Design review of a minibinder against a DUF1499 domain-containing protein

The target is a DUF1499 domain-containing protein from Gemmatimonadota.

Target sequence: MSLTNPGEALRPCRPTPNCVSTEATNLQHRMAPLPFHGTAERAQADARAALLQEPRMRLVLDRPGYIRAEARSRVFRFVDDVEVVVDSTAKLVRFRSASRVGRDDLGVNRARMERFSQRFRAITEAHGE

Starting binder sequence: MSEEEIRKLALAILLAKKQGDIDLAQELMYLLFARGGDEAEEKFSELKKIYGDKFDPNDPEFKKNSEEAIKKAKAELKKLQ

Co-folded model of the target and the binder:
Amino acid sequence: MSLTNPGEALRPCRPTPNCVSTEATNLQHRMAPLPFHGTAERAQADARAALLQEPRMRLVLDRPGYIRAEARSRVFRFVDDVEVVVDSTAKLVRFRSASRVGRDDLGVNRARMERFSQRFRAITEAHGE
Amino acid sequence: MSEEEIRKLALAILLAKKQGDIDLAQELMYLLFARGGDEAEEKFSELKKIYGDKFDPNDPEFKKNSEEAIKKAKAELKKLQ
């Protein structure tokens, strides 16, 4: 399980509650990575589709194995950064979601990535994977 | 922001969250930070600890103060749209 290779592209969470990461070791930040069975390319496409189902989500960078996106608040333009790594060796989608400012995110980053996880699984199941 | 304004807005955030209106709670949280900075956020954290397990959205004191703060914050958000 300790495959730090592609997941090392994901920055560690700061010691504030407004971050979740599949790479974190403490429970307040940790979330489970998402297994996939098909090609890395399909997993990345499914992850991209799952990200874009979130409101005000904008892809900033989309290259093989890595997606960076921004989730913006409607009025004050605060930004949460979302990063996704497709680990083709481990067959896991790894991710991080963190607010840029403040300390308490009211659970928003965790809730976002829980929805992302559910959508990713639904999309991959629609493919029969 | 005065301490009383911080307290009222913080309780409004907790009320909105308890009611399941996460979008409103998040916008109010951003407003709290934008208007009150780290000091306001520290007060929010303290109030969250105090009221986290015992927050009753129907308590008249909390409800009145929280509804007033929510109403004011919505008016501010509407002006920014």

Every structure and every effect on binding described here is a computational prediction, not a measurement.

The modeled complex suggests that I13→R, E41→F and L80→F together loosen binding greatly relative to the starting design. In that design, binder I13 rests against target L106 and binder L80 against target F76, while binder E41 hydrogen bonds to the backbone of target R103 and D104. The variant has no reliable placement on the target. Arginine brings charge to a hydrophobic contact and phenylalanine cannot make glutamate's hydrogen bonds, so either could be costly, but the swaps cannot be judged separately.

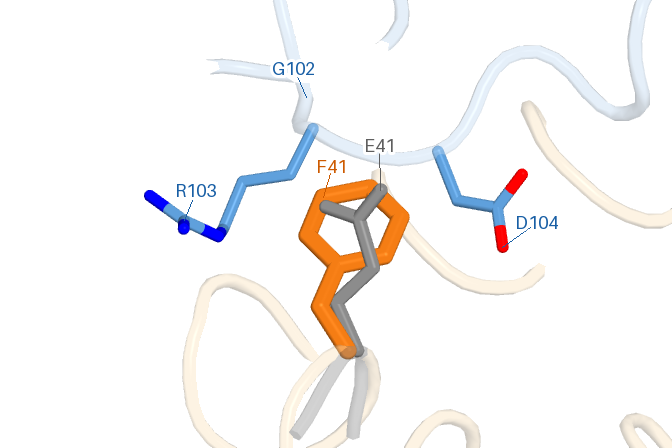
E41→F, laid onto the earlier design's pose, beside target G102, R103 and D104, with the old side chain gray, the new one orange and target residues blue. Here and below, any dashes link polar atoms that lie close in one sampled model; the text follows the consensus of the predictions, so the two can differ.

Variant Q26→K is predicted to be a weaker binder than the starting design. Binder Q26, in the second helix, lies against target V108. With lysine there, the binding pose becomes uncertain. A longer, positively charged side chain may be hard to accommodate beside that hydrophobic residue, though there are no dependable new contacts to confirm it.

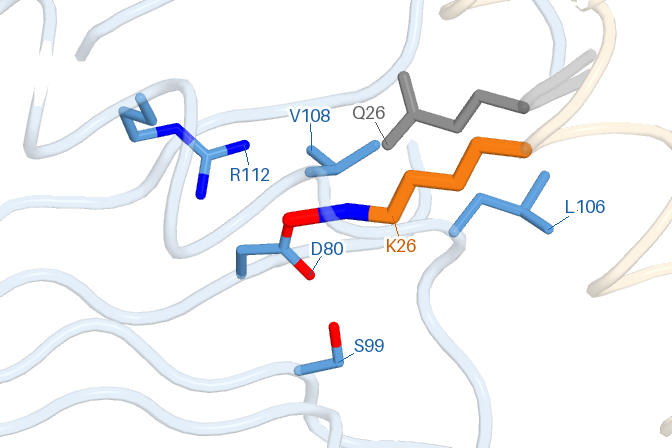
Q26→K with target D80, S99, L106, V108 and R112.

Under E27→K, M29→I and Y30→H, predicted affinity falls far below that of the starting design. All three sit in the second helix. Binder E27 hydrogen bonds to the backbone of target R74, binder M29 lies against target D104 and L106, and binder Y30 spans target S73, F76 and F78. The variant does not settle into a clear pose. It reverses a charge, replaces a flexible side chain with a branched one and shrinks an aromatic ring, and any of these could contribute.

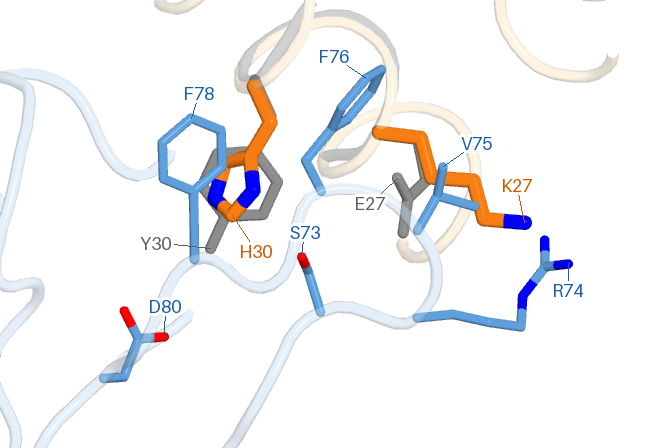
Y30→H and E27→K, laid onto the earlier design's pose, with target S73, R74, V75, F76, F78 and D80.

Modeling suggests that Q26→K combined with E27→V binds much more loosely than the starting design. Again the complex cannot be placed with confidence. Valine could keep some of binder E27's contact with target V75, but it cannot hydrogen bond to the target backbone. Since Q26→K alone does less predicted harm, the polar end of E27 probably matters.

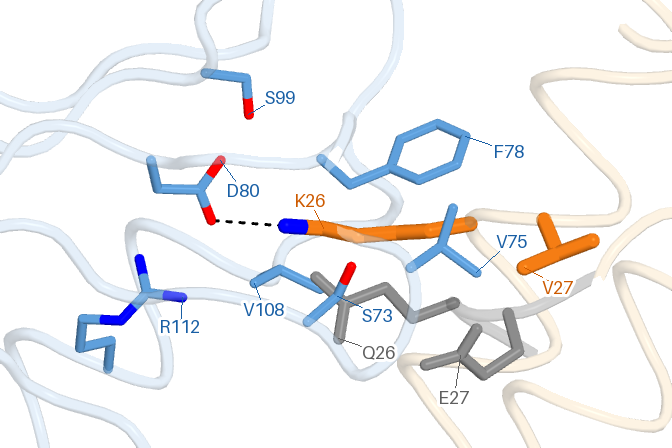
Q26→K and E27→V with target S73, V75, F78, D80, V108 and R112.

The variant with L31→F and L80→Y comes out as a stronger predicted binder than the starting design. Binder L31 only grazes target F76, whereas phenylalanine sits firmly against it. In the fourth helix, binder Y80 gives up the contact that leucine had with F76 and finds no lasting replacement. Nearby, binder Y30 gains a hydrogen bond to target S99 and binder M29 reaches target D105, while binder F33 leaves target V101. Better cover for F76 is a plausible benefit, but neither swap is isolated. Both carry forward into the new best design so far.

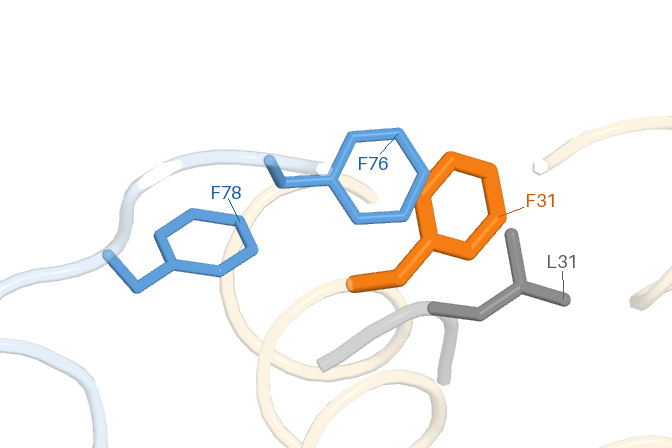
L31→F with target F76 and F78.

With E27→L, F31→I and E41→D, predicted affinity drops steeply from the best design so far. In that design, binder E27 hydrogen bonds to target S73 and to the backbone of target R74, V75 and F76, an arrangement well suited to a carboxylate and impossible for leucine. Binder F31 covers target F76, and binder E41 forms a salt bridge with target R103. Aspartate keeps that charge but has less reach. No trustworthy pose emerges, and the loss may be shared among the swaps.

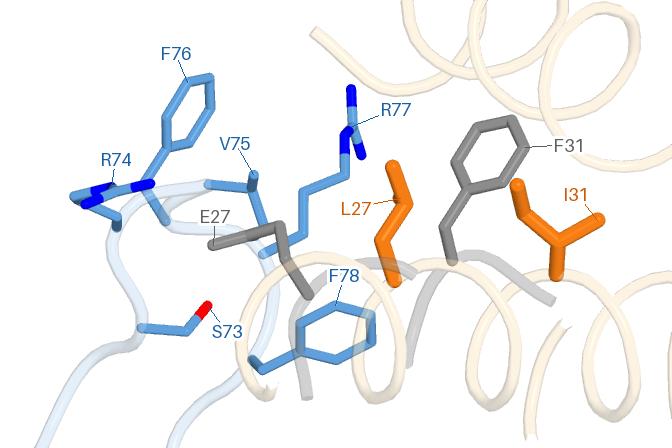
E27→L and F31→I with target S73, R74, V75, F76 and F78.

The model suggests that Q26→K, now made in the design carrying F31 and Y80, loosens binding greatly. Here binder Q26 hydrogen bonds to target D80 as well as touching target V108. Lysine might seem a natural partner for an aspartate, yet the variant has no well-defined pose. The result in both backgrounds suggests that this site suits the length and neutral amide of glutamine.

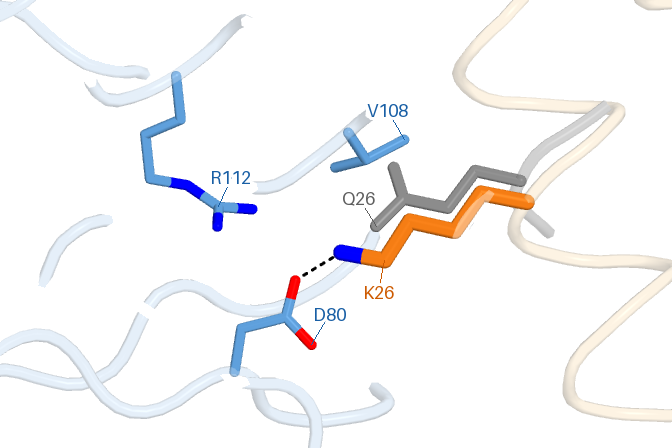
Q26→K with target D80, V108 and R112.

Variant K17→A, Y30→R and F33→R is expected to bind far more weakly than the best design so far. Binder K17, in the first helix, leans on target L106. Binder Y30 lies against target F78 and hydrogen bonds to target D80 and S99, and binder F33 meets target G102 and D104. The swaps strip away part of the cover on L106 and replace both rings with flexible, charged chains. Despite the acidic target residues nearby, no convincing complex forms, and no single swap can be blamed.

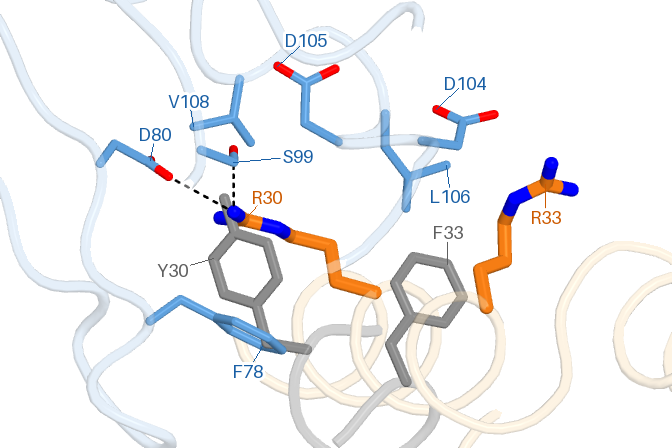
Y30→R and F33→R with target F78, D80, S99, D104, D105 and L106.

Under M29→Q and Y80→M, computed affinity goes down sharply against the best design so far. Binder M29 runs along target D104, D105 and L106, while binder Y80 has no persistent partner on the target. The variant's position on the target is unresolved. Putting a polar amide against L106 is the more obvious suspect, although the swap at binder position 80 could also matter through the binder's own packing.

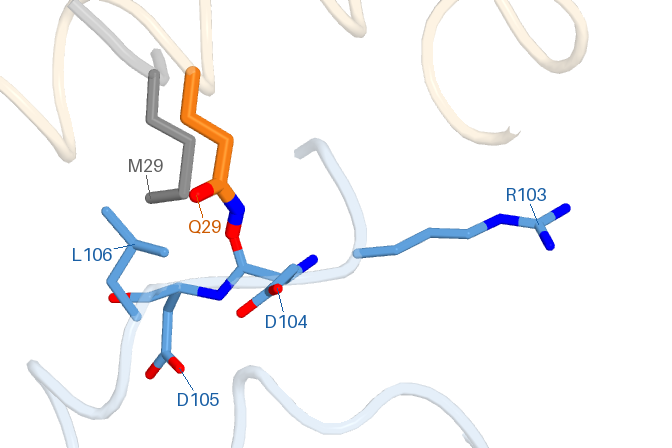
M29→Q with target R103, D104, D105 and L106.

The modeled complex suggests that I22→L, F31→L and A34→K tighten binding relative to the best design so far. Binder A34 touches target F78, and lysine extends that contact to target F76, presumably using the hydrocarbon part of its side chain against the rings. The restored binder L31 now sits well against F76, so a ring is not required at that position. Binder L22 brushes target L106, V108 and A111, where isoleucine brushed only V108.

Elsewhere, binder I13 regains target L106, and binder Y30 meets target S73 and F76 while losing its hydrogen bond to target D80. Binder E27 no longer lies against F76, and binder M29 leaves target D105. The gain may come from better overall seating and belongs to the swaps as a group. All three carry forward.

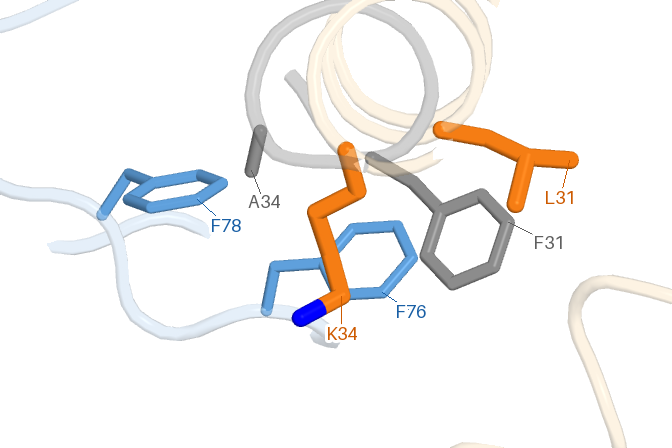
A34→K and F31→L with target F76 and F78.

Variant F33→L is predicted to be an improved binder over the best design so far. Binder F33 presses against target V101 and G102, while the smaller leucine only skims G102. Binder E41 picks up a hydrogen bond to the backbone of target D104, and binder K34 loses contact with target F78. The contacts do not clearly explain the gain, but one inference is that the ring is bulkier than this target loop comfortably allows. L33 carries forward.

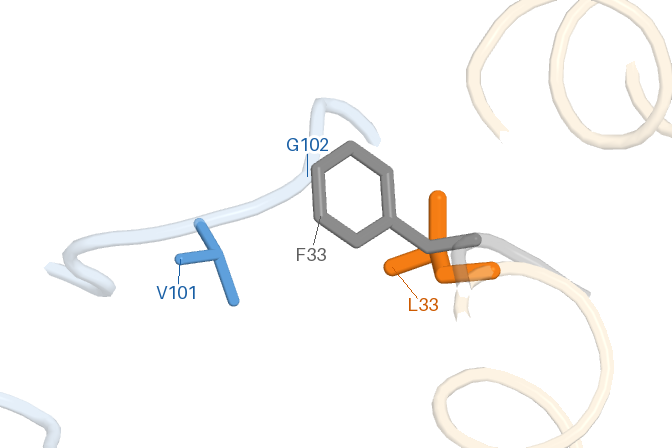
F33→L with target V101 and G102.

Under D23→E, predicted affinity holds about steady. Binder D23 hardly reaches target R56, and the longer glutamate forms salt bridges with target R56 and R74. Such pairs may gain little at the edge of an interface, where water competes for the charges and flexible side chains must be held still. The best design so far keeps D23.

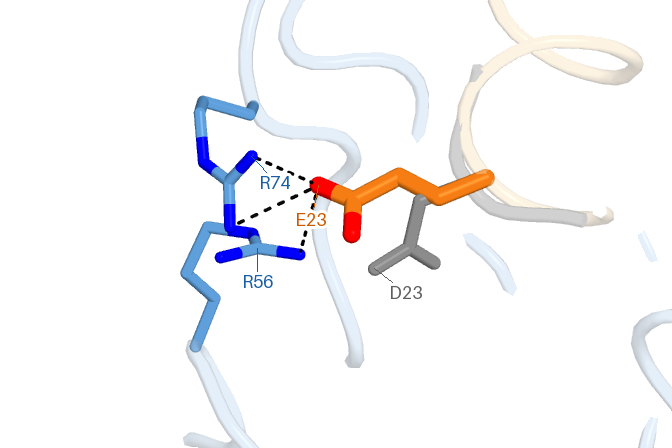
D23→E with target R56 and R74.

Modeling suggests that L33→I with S66→A leaves binding essentially unchanged from the best design so far. Binder I33 trades leucine's faint contact with target G102 for a firmer one with target V101. Binder position 66, in the fourth helix, has no regular target contact with either residue. The hydrogen bond from binder E41 to the backbone of target D104 disappears. A medium-sized aliphatic side chain of either shape appears acceptable at position 33, and neither swap is kept.

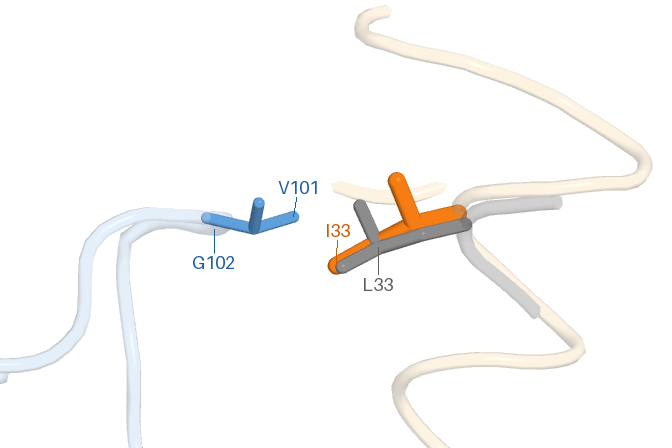
L33→I with target V101 and G102.

Variant E41→L behaves in the predictions as a weaker binder than the best design so far. From the third helix, binder E41 lies against target G102 and R103 and hydrogen bonds to the backbone of target R103 and D104. Leucine makes only glancing contact with G102 and R103 and offers no hydrogen bonds. This single swap suggests that the loop's backbone needs a polar partner, which hydrophobic bulk cannot replace.

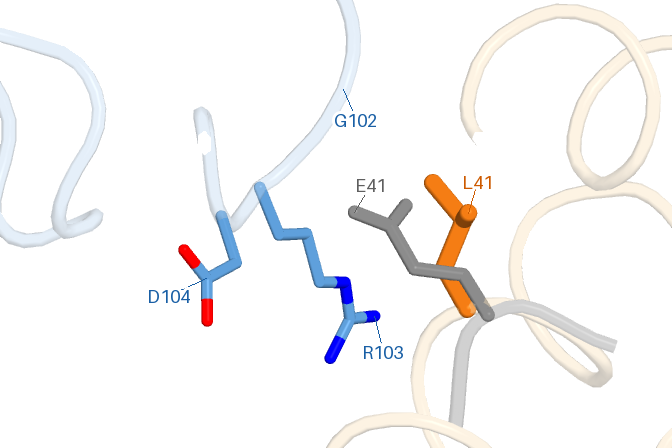
E41→L with target G102, R103 and D104.

With A16→L, D23→E and L33→I, expected affinity stays close to that of the best design so far. Binder position 16, in the first helix, has no lasting target contact before or after. Binder E23 again pairs with target R56 and R74, and binder I33 again meets target V101. Binder F44 adds contact with target D104, while binder E41 loses its bond to that residue's backbone. The added contacts bring no net predicted benefit, and the swaps are dropped.

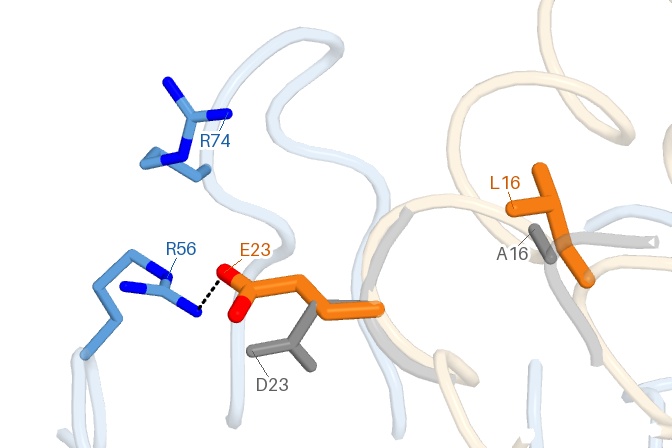
D23→E and A16→L with target R56 and R74.

The modeled complex suggests that Q26→W binds far more loosely than the best design so far. Where binder Q26 touches target V108, tryptophan spreads across target S99, D104, D105, L106 and V108. Binder L22 and L33 also move closer to target L106 and G102, respectively. However, binder E27 loses its hydrogen bonds to target S73 and the backbone of target F76. The large ring probably shifts the helix and disturbs that polar anchor. As with lysine, a side chain longer than glutamine seems to fit poorly, however much surface it touches.

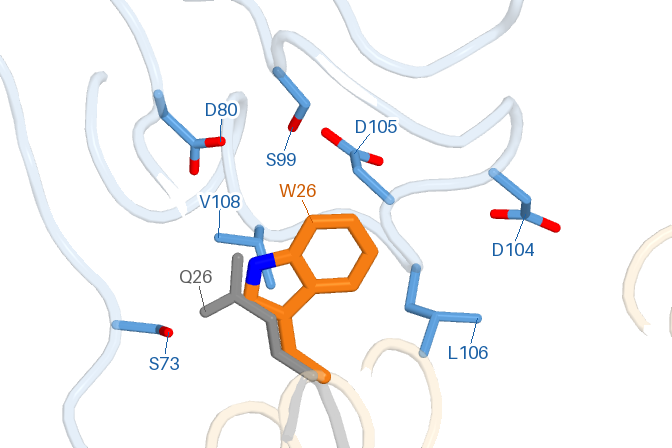
Q26→W with target S73, D80, S99, D104, L106 and V108.

Variant Y30→V is a poorer predicted binder than the best design so far. Binder Y30 stretches across target S73, F76, F78 and V101. Valine keeps the phenylalanine contacts but cannot reach S73 or V101, and a new hydrogen bond from binder Q26 to target D80 does not make up the difference. The site appears to need tyrosine's size as well as its hydrophobic face. Valine is also less favorable in a helix.

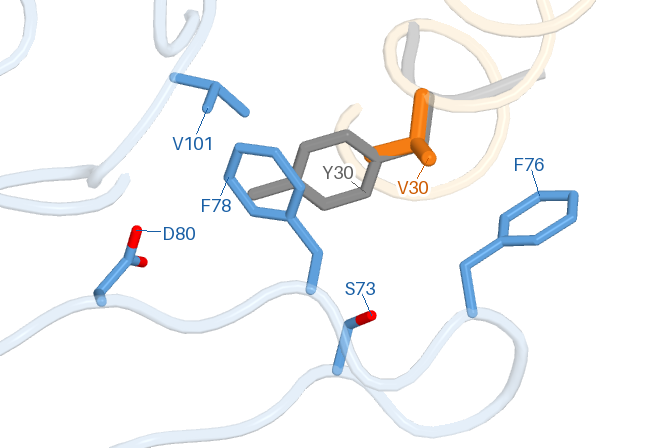
Y30→V with target S73, F76, F78, D80 and V101.

Under S45→A, computed affinity stays about level with the best design so far. Binder position 45, in the third helix, makes no consistent target contact as serine or alanine. Binder E41 again loses its hydrogen bond to the backbone of target D104 with no evident cost, so that particular bond seems dispensable. S45 stays.

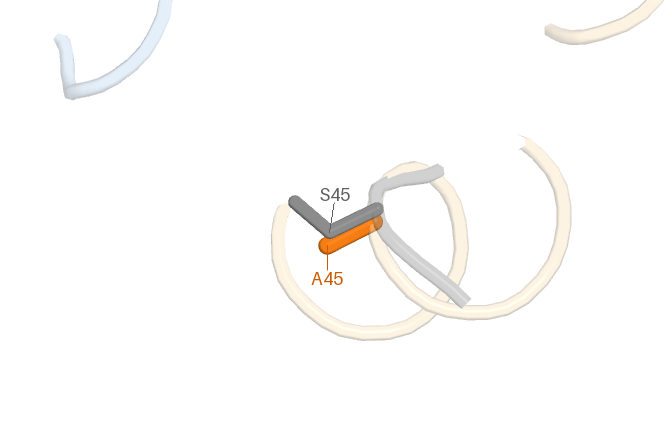
S45→A, with no target residue close enough to be drawn.

The best design overall is the one produced by F33→L. It differs from the start by I22→L, F33→L, A34→K and L80→Y, with position 31 back at leucine. It is predicted to bind far better than the starting design, and its interface is modeled with confidence.

Final binder sequence: MSEEEIRKLALAILLAKKQGDLDLAQELMYLLLKRGGDEAEEKFSELKKIYGDKFDPNDPEFKKNSEEAIKKAKAELKKYQ

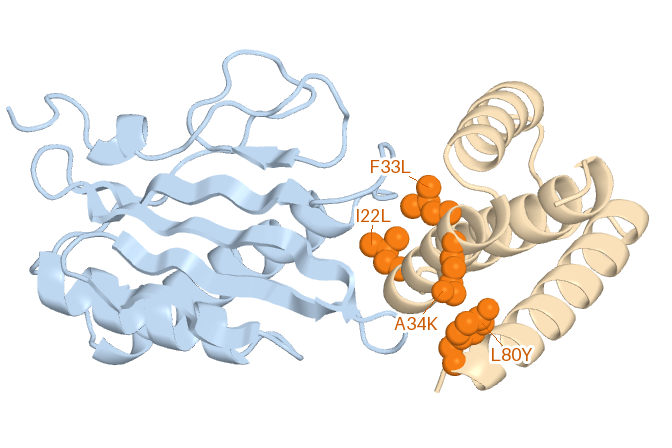
The whole final complex, with the target pale blue, the binder pale orange and the side chains that differ from the start as orange spheres.

The predictions favor a binder that covers two hydrophobic patches on this target and supplies a polar anchor beside each. At target V75 and F76, the cover comes from binder Y30, L31, K34, L77, Y80 and Q81, with Y80 resting against F76 in the final model. Position 30 favors a large aromatic residue that also reaches target S73, F78 and V101. The anchor here is binder E27, hydrogen bonded to target S73 and the backbone of target R74 to F76. Every variant replacing it is predicted to bind much more weakly, although each carries other swaps too.

At target L106, the cover comes from the nonpolar portions of binder I13, K17, M29 and F44. Binder E41 anchors the neighboring loop through its backbone, and binder K48 pairs with target D104. The models favor glutamine at binder position 26, beside target V108, and a medium-sized aliphatic residue at position 33, beside target V101 and G102.

The predictions argue against lysine or tryptophan at binder position 26, a small side chain at 30 and hydrophobic replacements for the glutamates at 27 and 41. Extra salt bridges to target R56 and R74 and the swaps tried away from the interface offer no clear predicted gain. More contact is not enough on this target, where the models favor side chains that fit while leaving the polar anchors in place.